Edits to a minibinder against a TACK group phosphoribosyltransferase

The target is a phosphoribosyltransferase from the TACK group, possibly a single domain of it: MVGAKFIALTWDEIDEMLNKIAERVKESGFKPDVILGISKGGIIPAAILSDRLGVDSDIIGVRYYKNIGRVMRRPEILQHVSIELRGKRVLVIDDVADTGHSLQLVMRYVRKRGAEKVMTCTLHYKPWAIIKPDYFLTETKAWIIYPWEINETVESIAKSLERRRLGEGEIKKELRRMEVPERIVREILHLIGKTPQS

The starting design is a 90-residue minibinder: GRLYDYYEVQDYVSYFVSTAGRAFYELYPEPSAEMIGLWHAFKAYSFAALDAASEEAGGLFSEEEWDDLEDELRDAADEFFRRAEEVANR

Here is the predicted structure of the unmutated complex.
């Protein structure tokens, strides 16, 4: 959180980014038979990209559990694809490659189901991810605020700031330094004012 | 004892490596090209070590074999952070 910057995206910017990704996929010569969106962040990008490429889409649900040393709670596929993948060229999409673990799991899943080829794409890529997507537009360390996750982002930021026990003036200064949009700053301050102190 | 398949161990290695990568970029928000090269080398080494250990184990890891890989990865991470600090202090 400290020293973090934010990138806040509008719906128009999302549309433009997905147009650029569609162009890159076409120019590369890769012709997917199906687009798989990783739930939740990939759902809307998958729907839009499906329209732009003229290719059917499906959703794959993934849940991860935090490991404590070697004692694992295994990552799970919670929602399997409904489309037959054998012999198919598959384009997997998510909003951001943060750790890369979701992409790795889904690539493994798709290959196990007999896909001919699997390519990956995201809107954003974090340099610490274990997998670099085959297609992405922006490499960034910034915290990204997507228009489909504003409330979740507001709640997450508010909780982080409450743990630091900052006064309202300090919170405003910090959020402005990080370039959080003023509407979102207002939402965060409203939420903090309502939440009981822990 | 219990045996572990390749993917059980791969999930651990992936988590270990991504955690180290995040810690690296938190310590060095503006790393030099040389430091970034160290990060990529560590990442590549870690997954190569997993594959080598899996082949040696015949595709199924004993607890001792997993312990050995985990120790190797911890040593590699310590070396990565040590070398990164040296480069940063030049």

Nothing here is measured in the lab: the structures are predictions, and each outcome is called from a model's score for the interface.

Round 1 makes the edit D11->E in the binder's first helix, where the aspartate lies against target M72 and P75 and forms a salt bridge with target R108. The variant is inferior by the score, and the starting design remains the parent sequence. The model cannot place the variant reliably, so its contacts are unknown. With the charge unchanged, the extra length is the likely problem.

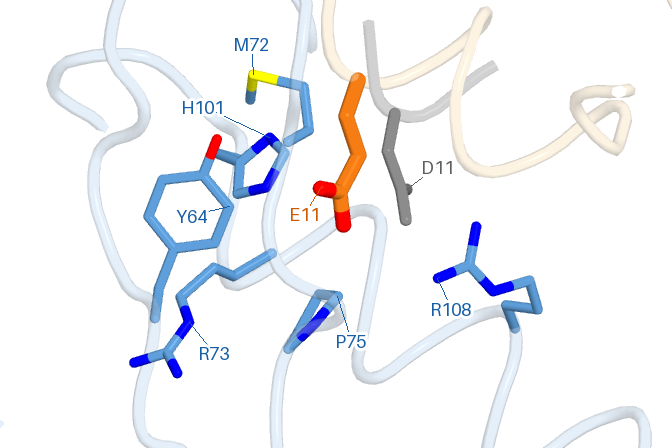
Binder D11->E near target M72, P75 and R108, with the old side chain gray, the new one orange and target residues blue. Here and below, any dashes link polar atoms that lie close in one sampled model; the text counts only contacts that most of the models share.

Round 2 tries Y15->D on the same helix, replacing a tyrosine that only grazes target N67. The edit is predicted to be neutral and is not kept. The aspartate makes a salt bridge with target K66, while binder D11 gains packing and a backbone hydrogen bond with target Y64. These gains may merely offset the cost of drawing a charge out of water.

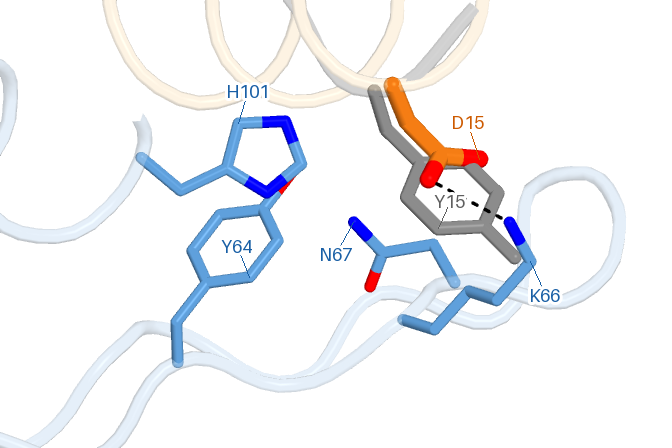
Binder Y15->D beside target Y64, K66, N67 and H101.

Round 3 brings S18->Y, further along the first helix, where the serine has only glancing contact with target T99, W128 and I130. Predicted affinity is higher, and the variant becomes the parent sequence. The tyrosine rests against target T99, H101 and W128, and binder Y15 now meets target I68. The ring probably fills space the serine leaves empty, outweighing a lost salt bridge between binder R22 and target D98.

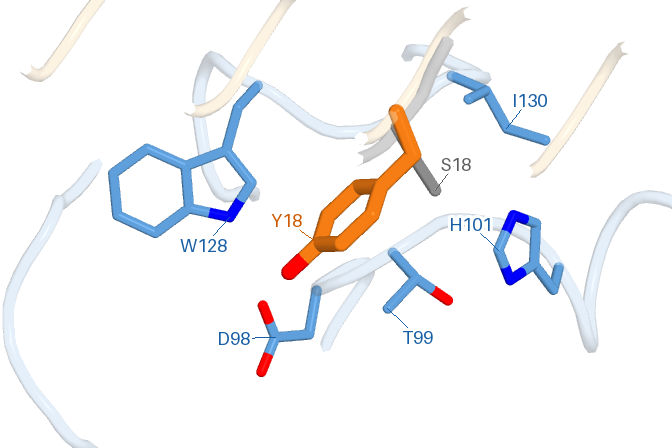
Binder S18->Y among target D98, T99, H101, W128 and I130.

In round 4, D67->A removes a third-helix aspartate that pairs with target R70. The score hardly moves, and D67 stays. Alanine scarcely reaches the arginine, and binder Y15 loses contact with target I68, but binder E63 forms its own salt bridge to target R70. Neighboring acids on this helix seem able to cover for one another.

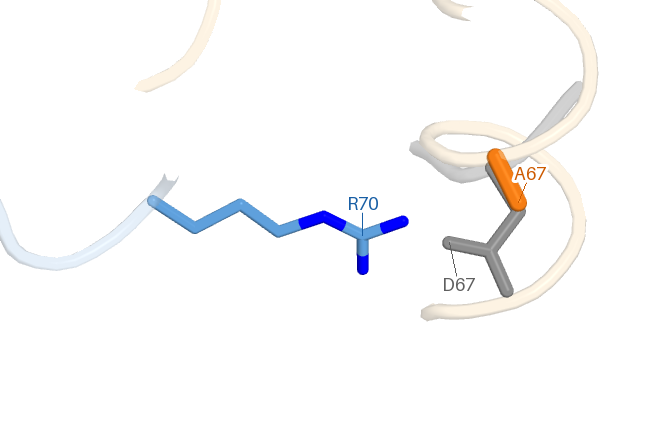
Binder D67->A opposite target R70.

Round 5 tests Y18->R, replacing the ring that sits against target T99, H101 and W128. The edit is predicted to be strongly deleterious and is dropped. No dependable model of the complex emerges. A flexible, charged side chain is presumably a poor substitute for a flat ring beside the target's histidine and tryptophan.

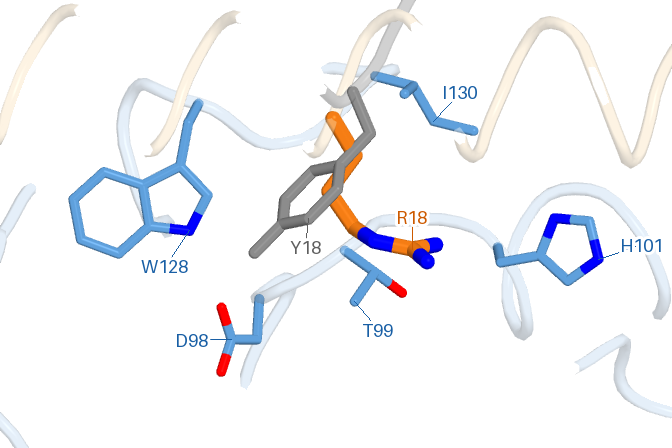
Binder Y18->R with target T99, H101 and W128.

Round 6 makes Y25->V, late in the first helix, where the tyrosine lies on target P127 and W128. Predicted affinity is far lower, so Y25 is retained. The variant's position on the target is too uncertain to read contacts from. Aromatic rings pack well against proline and tryptophan, and valine is probably too short to cover this surface.

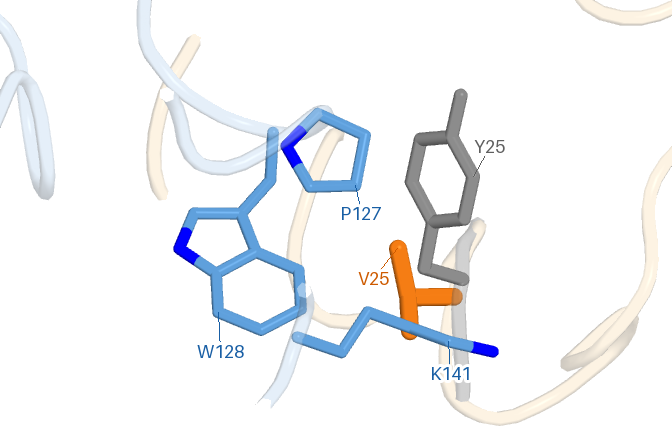
Binder Y25->V, overlaid on the parent sequence's pose, near target P127, W128 and K141.

Round 7 repeats Y15->D, this time with binder Y18 present and Y15 resting on target N67 and I68. The edit is predicted to boost binding and enters the parent sequence. The aspartate hydrogen bonds to target Y64, H101 and the backbone of N67, and packs against target Y64 and K66. Binder D11 again engages target Y64, while binder Y12 leaves target G69. Only S18->Y separates this background from that of round 2, so the benefit depends on that edit. Binder Y18 and D15 both touch target H101, and the ring may help position it for the aspartate.

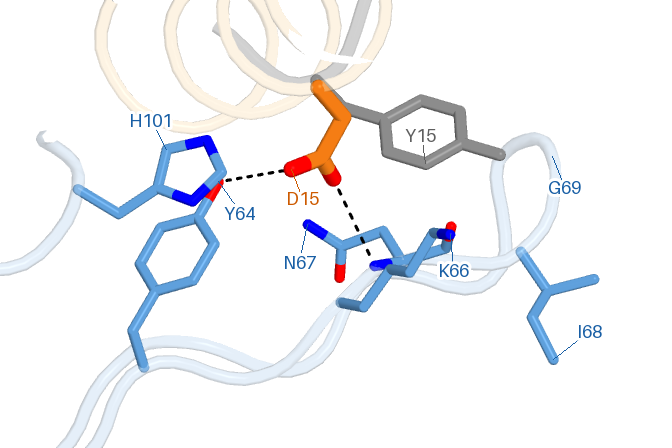
Binder Y15->D alongside target Y64, K66, N67, I68 and H101.

Round 8 reverses the charge with D15->R, replacing the aspartate bonded to target Y64, H101 and N67. This is computed to be unfavorable, and D15 stays. The arginine hydrogen bonds to the backbone of target N67 and G69 and lies along target N67 and M72, but the bonds to target Y64 and H101 are gone. Binder D11 also loses its bond to target Y64, and binder Y18 parts from target H101. The site appears to prefer a short hydrogen bond acceptor.

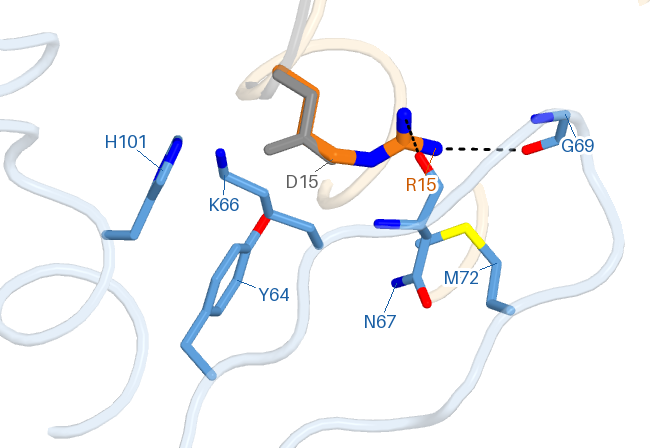
Binder D15->R amid target Y64, N67, G69, M72 and H101.

Round 9 tries Y7->F, early in the first helix, where the tyrosine leans on target R108. The variant is inferior by the score and is set aside. Phenylalanine keeps that packing, and binder S14 gains a backbone hydrogen bond with target H101, but binder D11 and D15 lose their hydrogen bonds to target Y64. A polar tip may suit this basic patch, and removing it may shift how the helix sits.

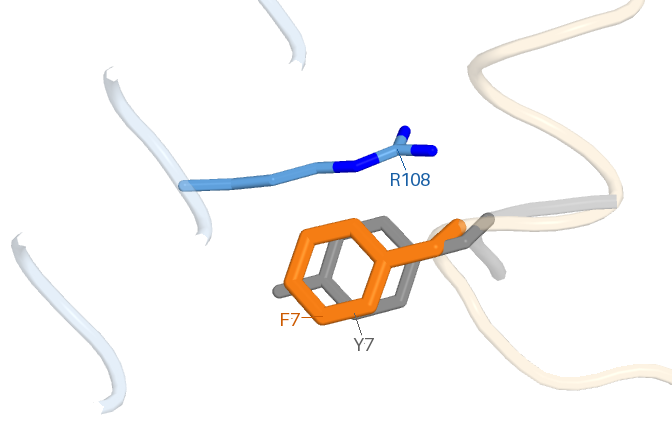
Binder Y7->F next to target R108.

In round 10, Y18->L puts an aliphatic side chain where the ring meets target T99, H101 and W128. The edit is predicted to diminish binding, so the tyrosine remains. Leucine reaches target T99 and W128 but not H101, and binder D15 loses its bond to the backbone of target N67. Together with serine and arginine, this suggests that the site needs a broad ring to span it.

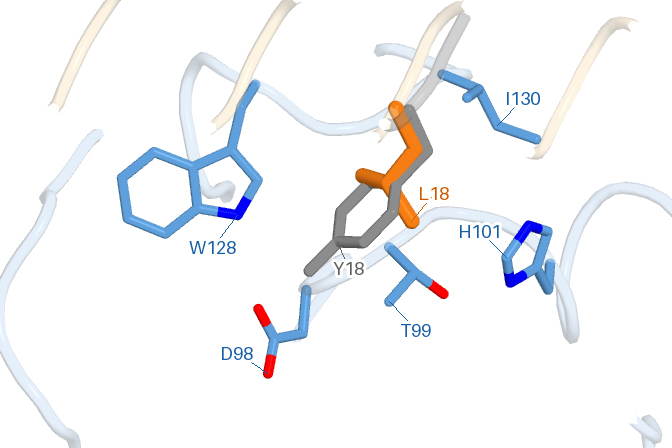
Binder Y18->L facing target T99, H101 and W128.

Round 11 makes W66->F in the third helix, where the tryptophan lies against target R70 and M72. Predicted affinity is about the same, and the parent sequence is unchanged. Phenylalanine keeps the same partners, so a smaller ring appears sufficient here.

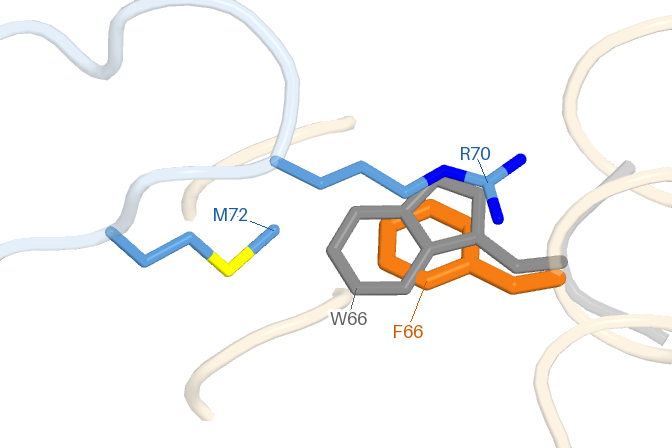
Binder W66->F beside target R70 and M72.

Round 12 turns to the second helix with W39->L. This tryptophan hydrogen bonds to the backbone of target P127 and packs against target W128. The edit is computed to be highly unfavorable and is discarded. Leucine only brushes those residues, probably because it has neither the reach of the indole nor its hydrogen bond donor.

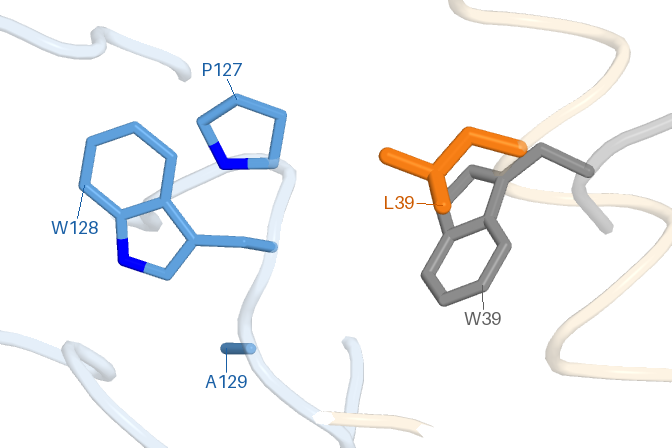
Binder W39->L near target P127, W128 and A129.

Round 13 tests V17->Y, enlarging a first-helix valine that sits on target I130. By the score the variant is far inferior, and V17 is kept. Tyrosine still touches target I130, and binder S14 and K43 gain contacts there. However, binder D11 loses its bond to target Y64, and binder D15 loses both its packing on target Y64 and its bond to target N67. The bulky ring may lever the helix away from that loop.

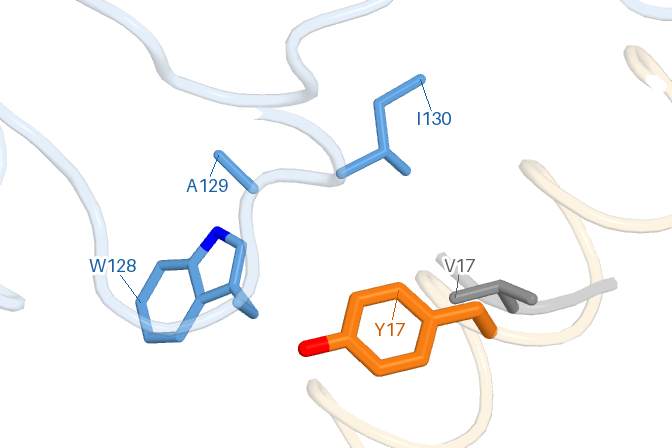
Binder V17->Y with target W128, A129 and I130.

Round 14 brings R22->L in the first helix, where the arginine lies against target W128. Predicted affinity is lower, and the edit is not carried forward. Leucine packs on the same tryptophan, so the contacts do not explain the result. The loss of a cation's attraction to the aromatic ring is one possibility.

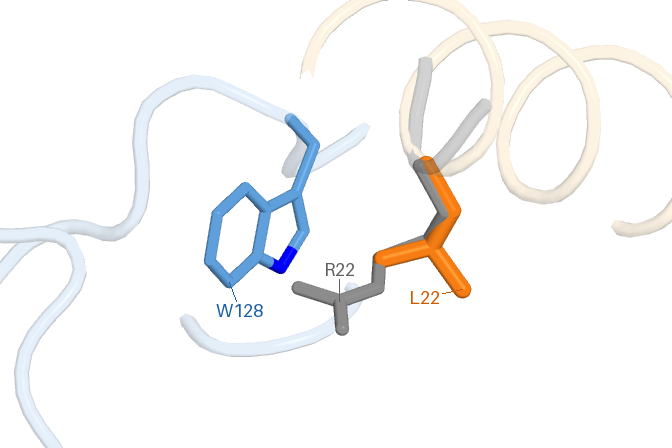
Binder R22->L next to target W128.

Round 15 tries W39->F, again replacing the indole that bonds to the backbone of target P127 and rests on target W128. This is predicted to diminish binding sharply, and W39 stays. Phenylalanine keeps the packing but cannot make the hydrogen bond, which suggests that an aromatic ring alone is not enough.

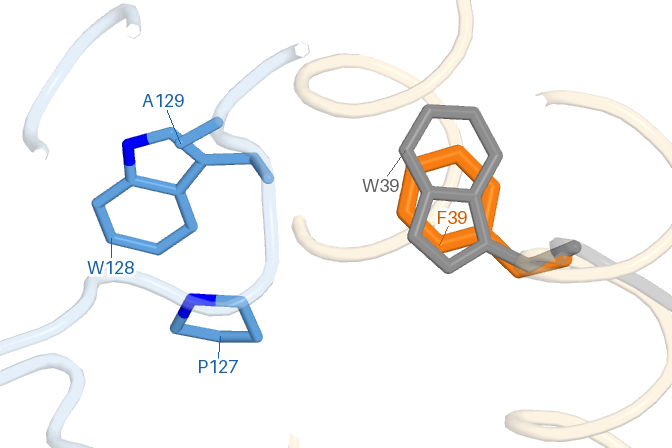
Binder W39->F beside target P127, W128 and A129.

In round 16, W39->R puts a charged residue in place of the same tryptophan at target P127 and W128. The edit is predicted to be severely deleterious and is dropped. Arginine hydrogen bonds to the backbone of both residues and packs on target W128, yet bonds are lost from binder K43 to target A129 and from binder D15 to target N67. Across the substitutions tried, the position seems to need a donor held within a large, rigid ring.

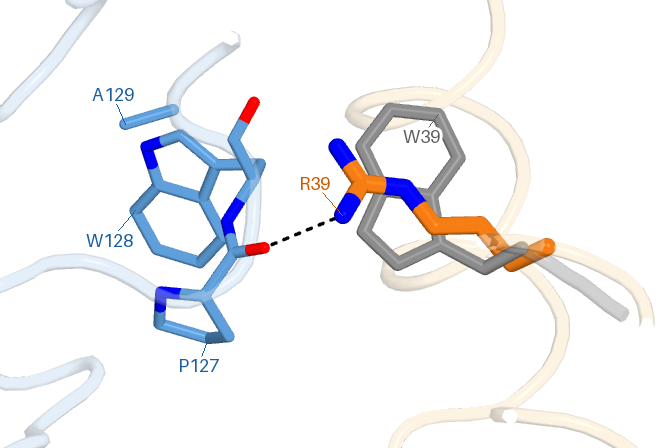
Binder W39->R facing target P127, W128 and A129.

Round 17 makes Y7->E, replacing the first-helix tyrosine that leans on target R108. The variant is superior by the score and becomes the parent sequence. Glutamate preserves the packing and adds salt bridges to target R108 and K112. Matching the charge of this basic target helix is the likely benefit, consistent with the order of glutamate over tyrosine over nonpolar phenylalanine.

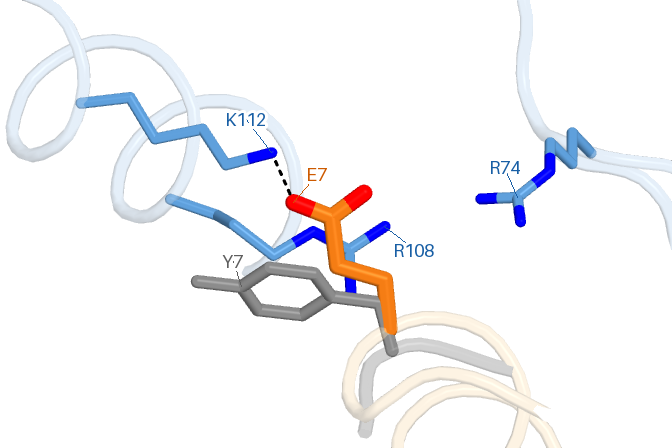
Binder Y7->E among target R74, R108 and K112.

Round 18 tests P29->E in the loop after the first helix, where the proline's backbone hydrogen bonds to target K141. The edit is predicted to be neutral, and P29 remains. Glutamate keeps that bond, as is plausible for a main-chain contact. Binder E30 loses its salt bridge to target K141 and binder D11 its contacts with target Y64, and the contacts do not explain why these losses carry no evident cost.

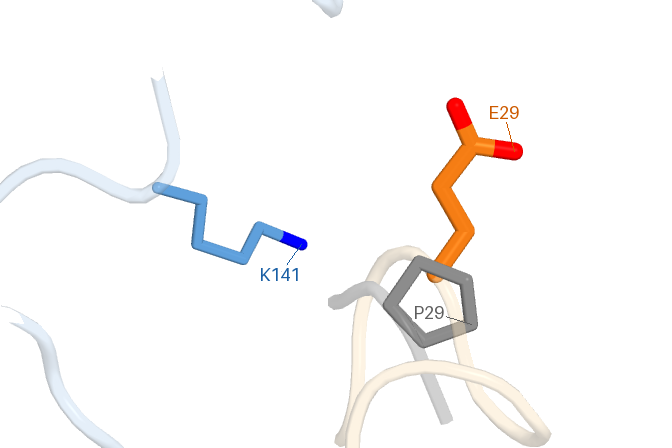
Binder P29->E near target K141.

The best design carries S18->Y, Y15->D and Y7->E. It is far superior to the starting design by the score, and its interface is predicted with confidence. Its sequence is: GRLYDYEEVQDYVSDFVYTAGRAFYELYPEPSAEMIGLWHAFKAYSFAALDAASEEAGGLFSEEEWDDLEDELRDAADEFFRRAEEVANR

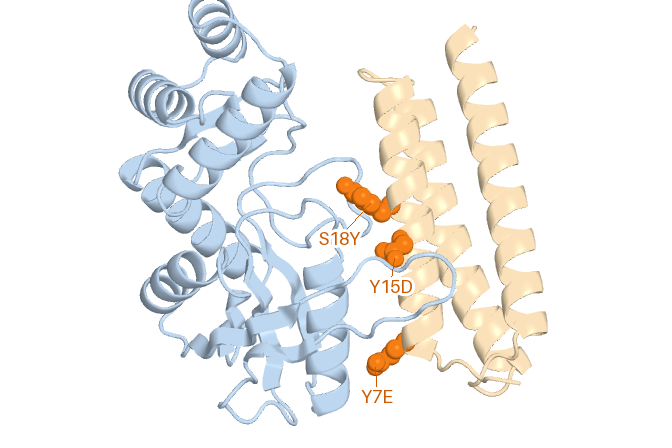
The whole final complex, with the target pale blue, the binder pale orange, and binder E7, D15 and Y18 as orange spheres.

The predictions favor a binder that surrounds target P127 and W128 with large, flat side chains. Binder position 39 needs tryptophan, which offers both packing and a hydrogen bond to the target backbone; leucine, phenylalanine and arginine all fare far worse. Tyrosine is preferred at binder position 25, and at position 18, where it spans target T99, H101 and W128. Arginine outperforms leucine at binder position 22, and position 17 favors a compact valine against target I130.

Toward the start of the first helix, the predictions favor acids of the appropriate length. Binder E7 pairs with target R108 and K112, binder D11 engages target R108 and Y64, and binder D15 bonds to target Y64, N67 and H101, with a benefit seen only once binder Y18 is present. The third helix near target R70 and the loop near target K141 look more tolerant, since single edits at binder positions 66, 67 and 29 change little.

By these predictions, the things to avoid in the binder are replacing the aromatics at 18, 25 and 39, adding bulk at 17, lengthening the acid at 11, placing a positive charge at 15, and making 7 or 22 nonpolar. A neutral edit can be worth retesting after a neighboring position changes.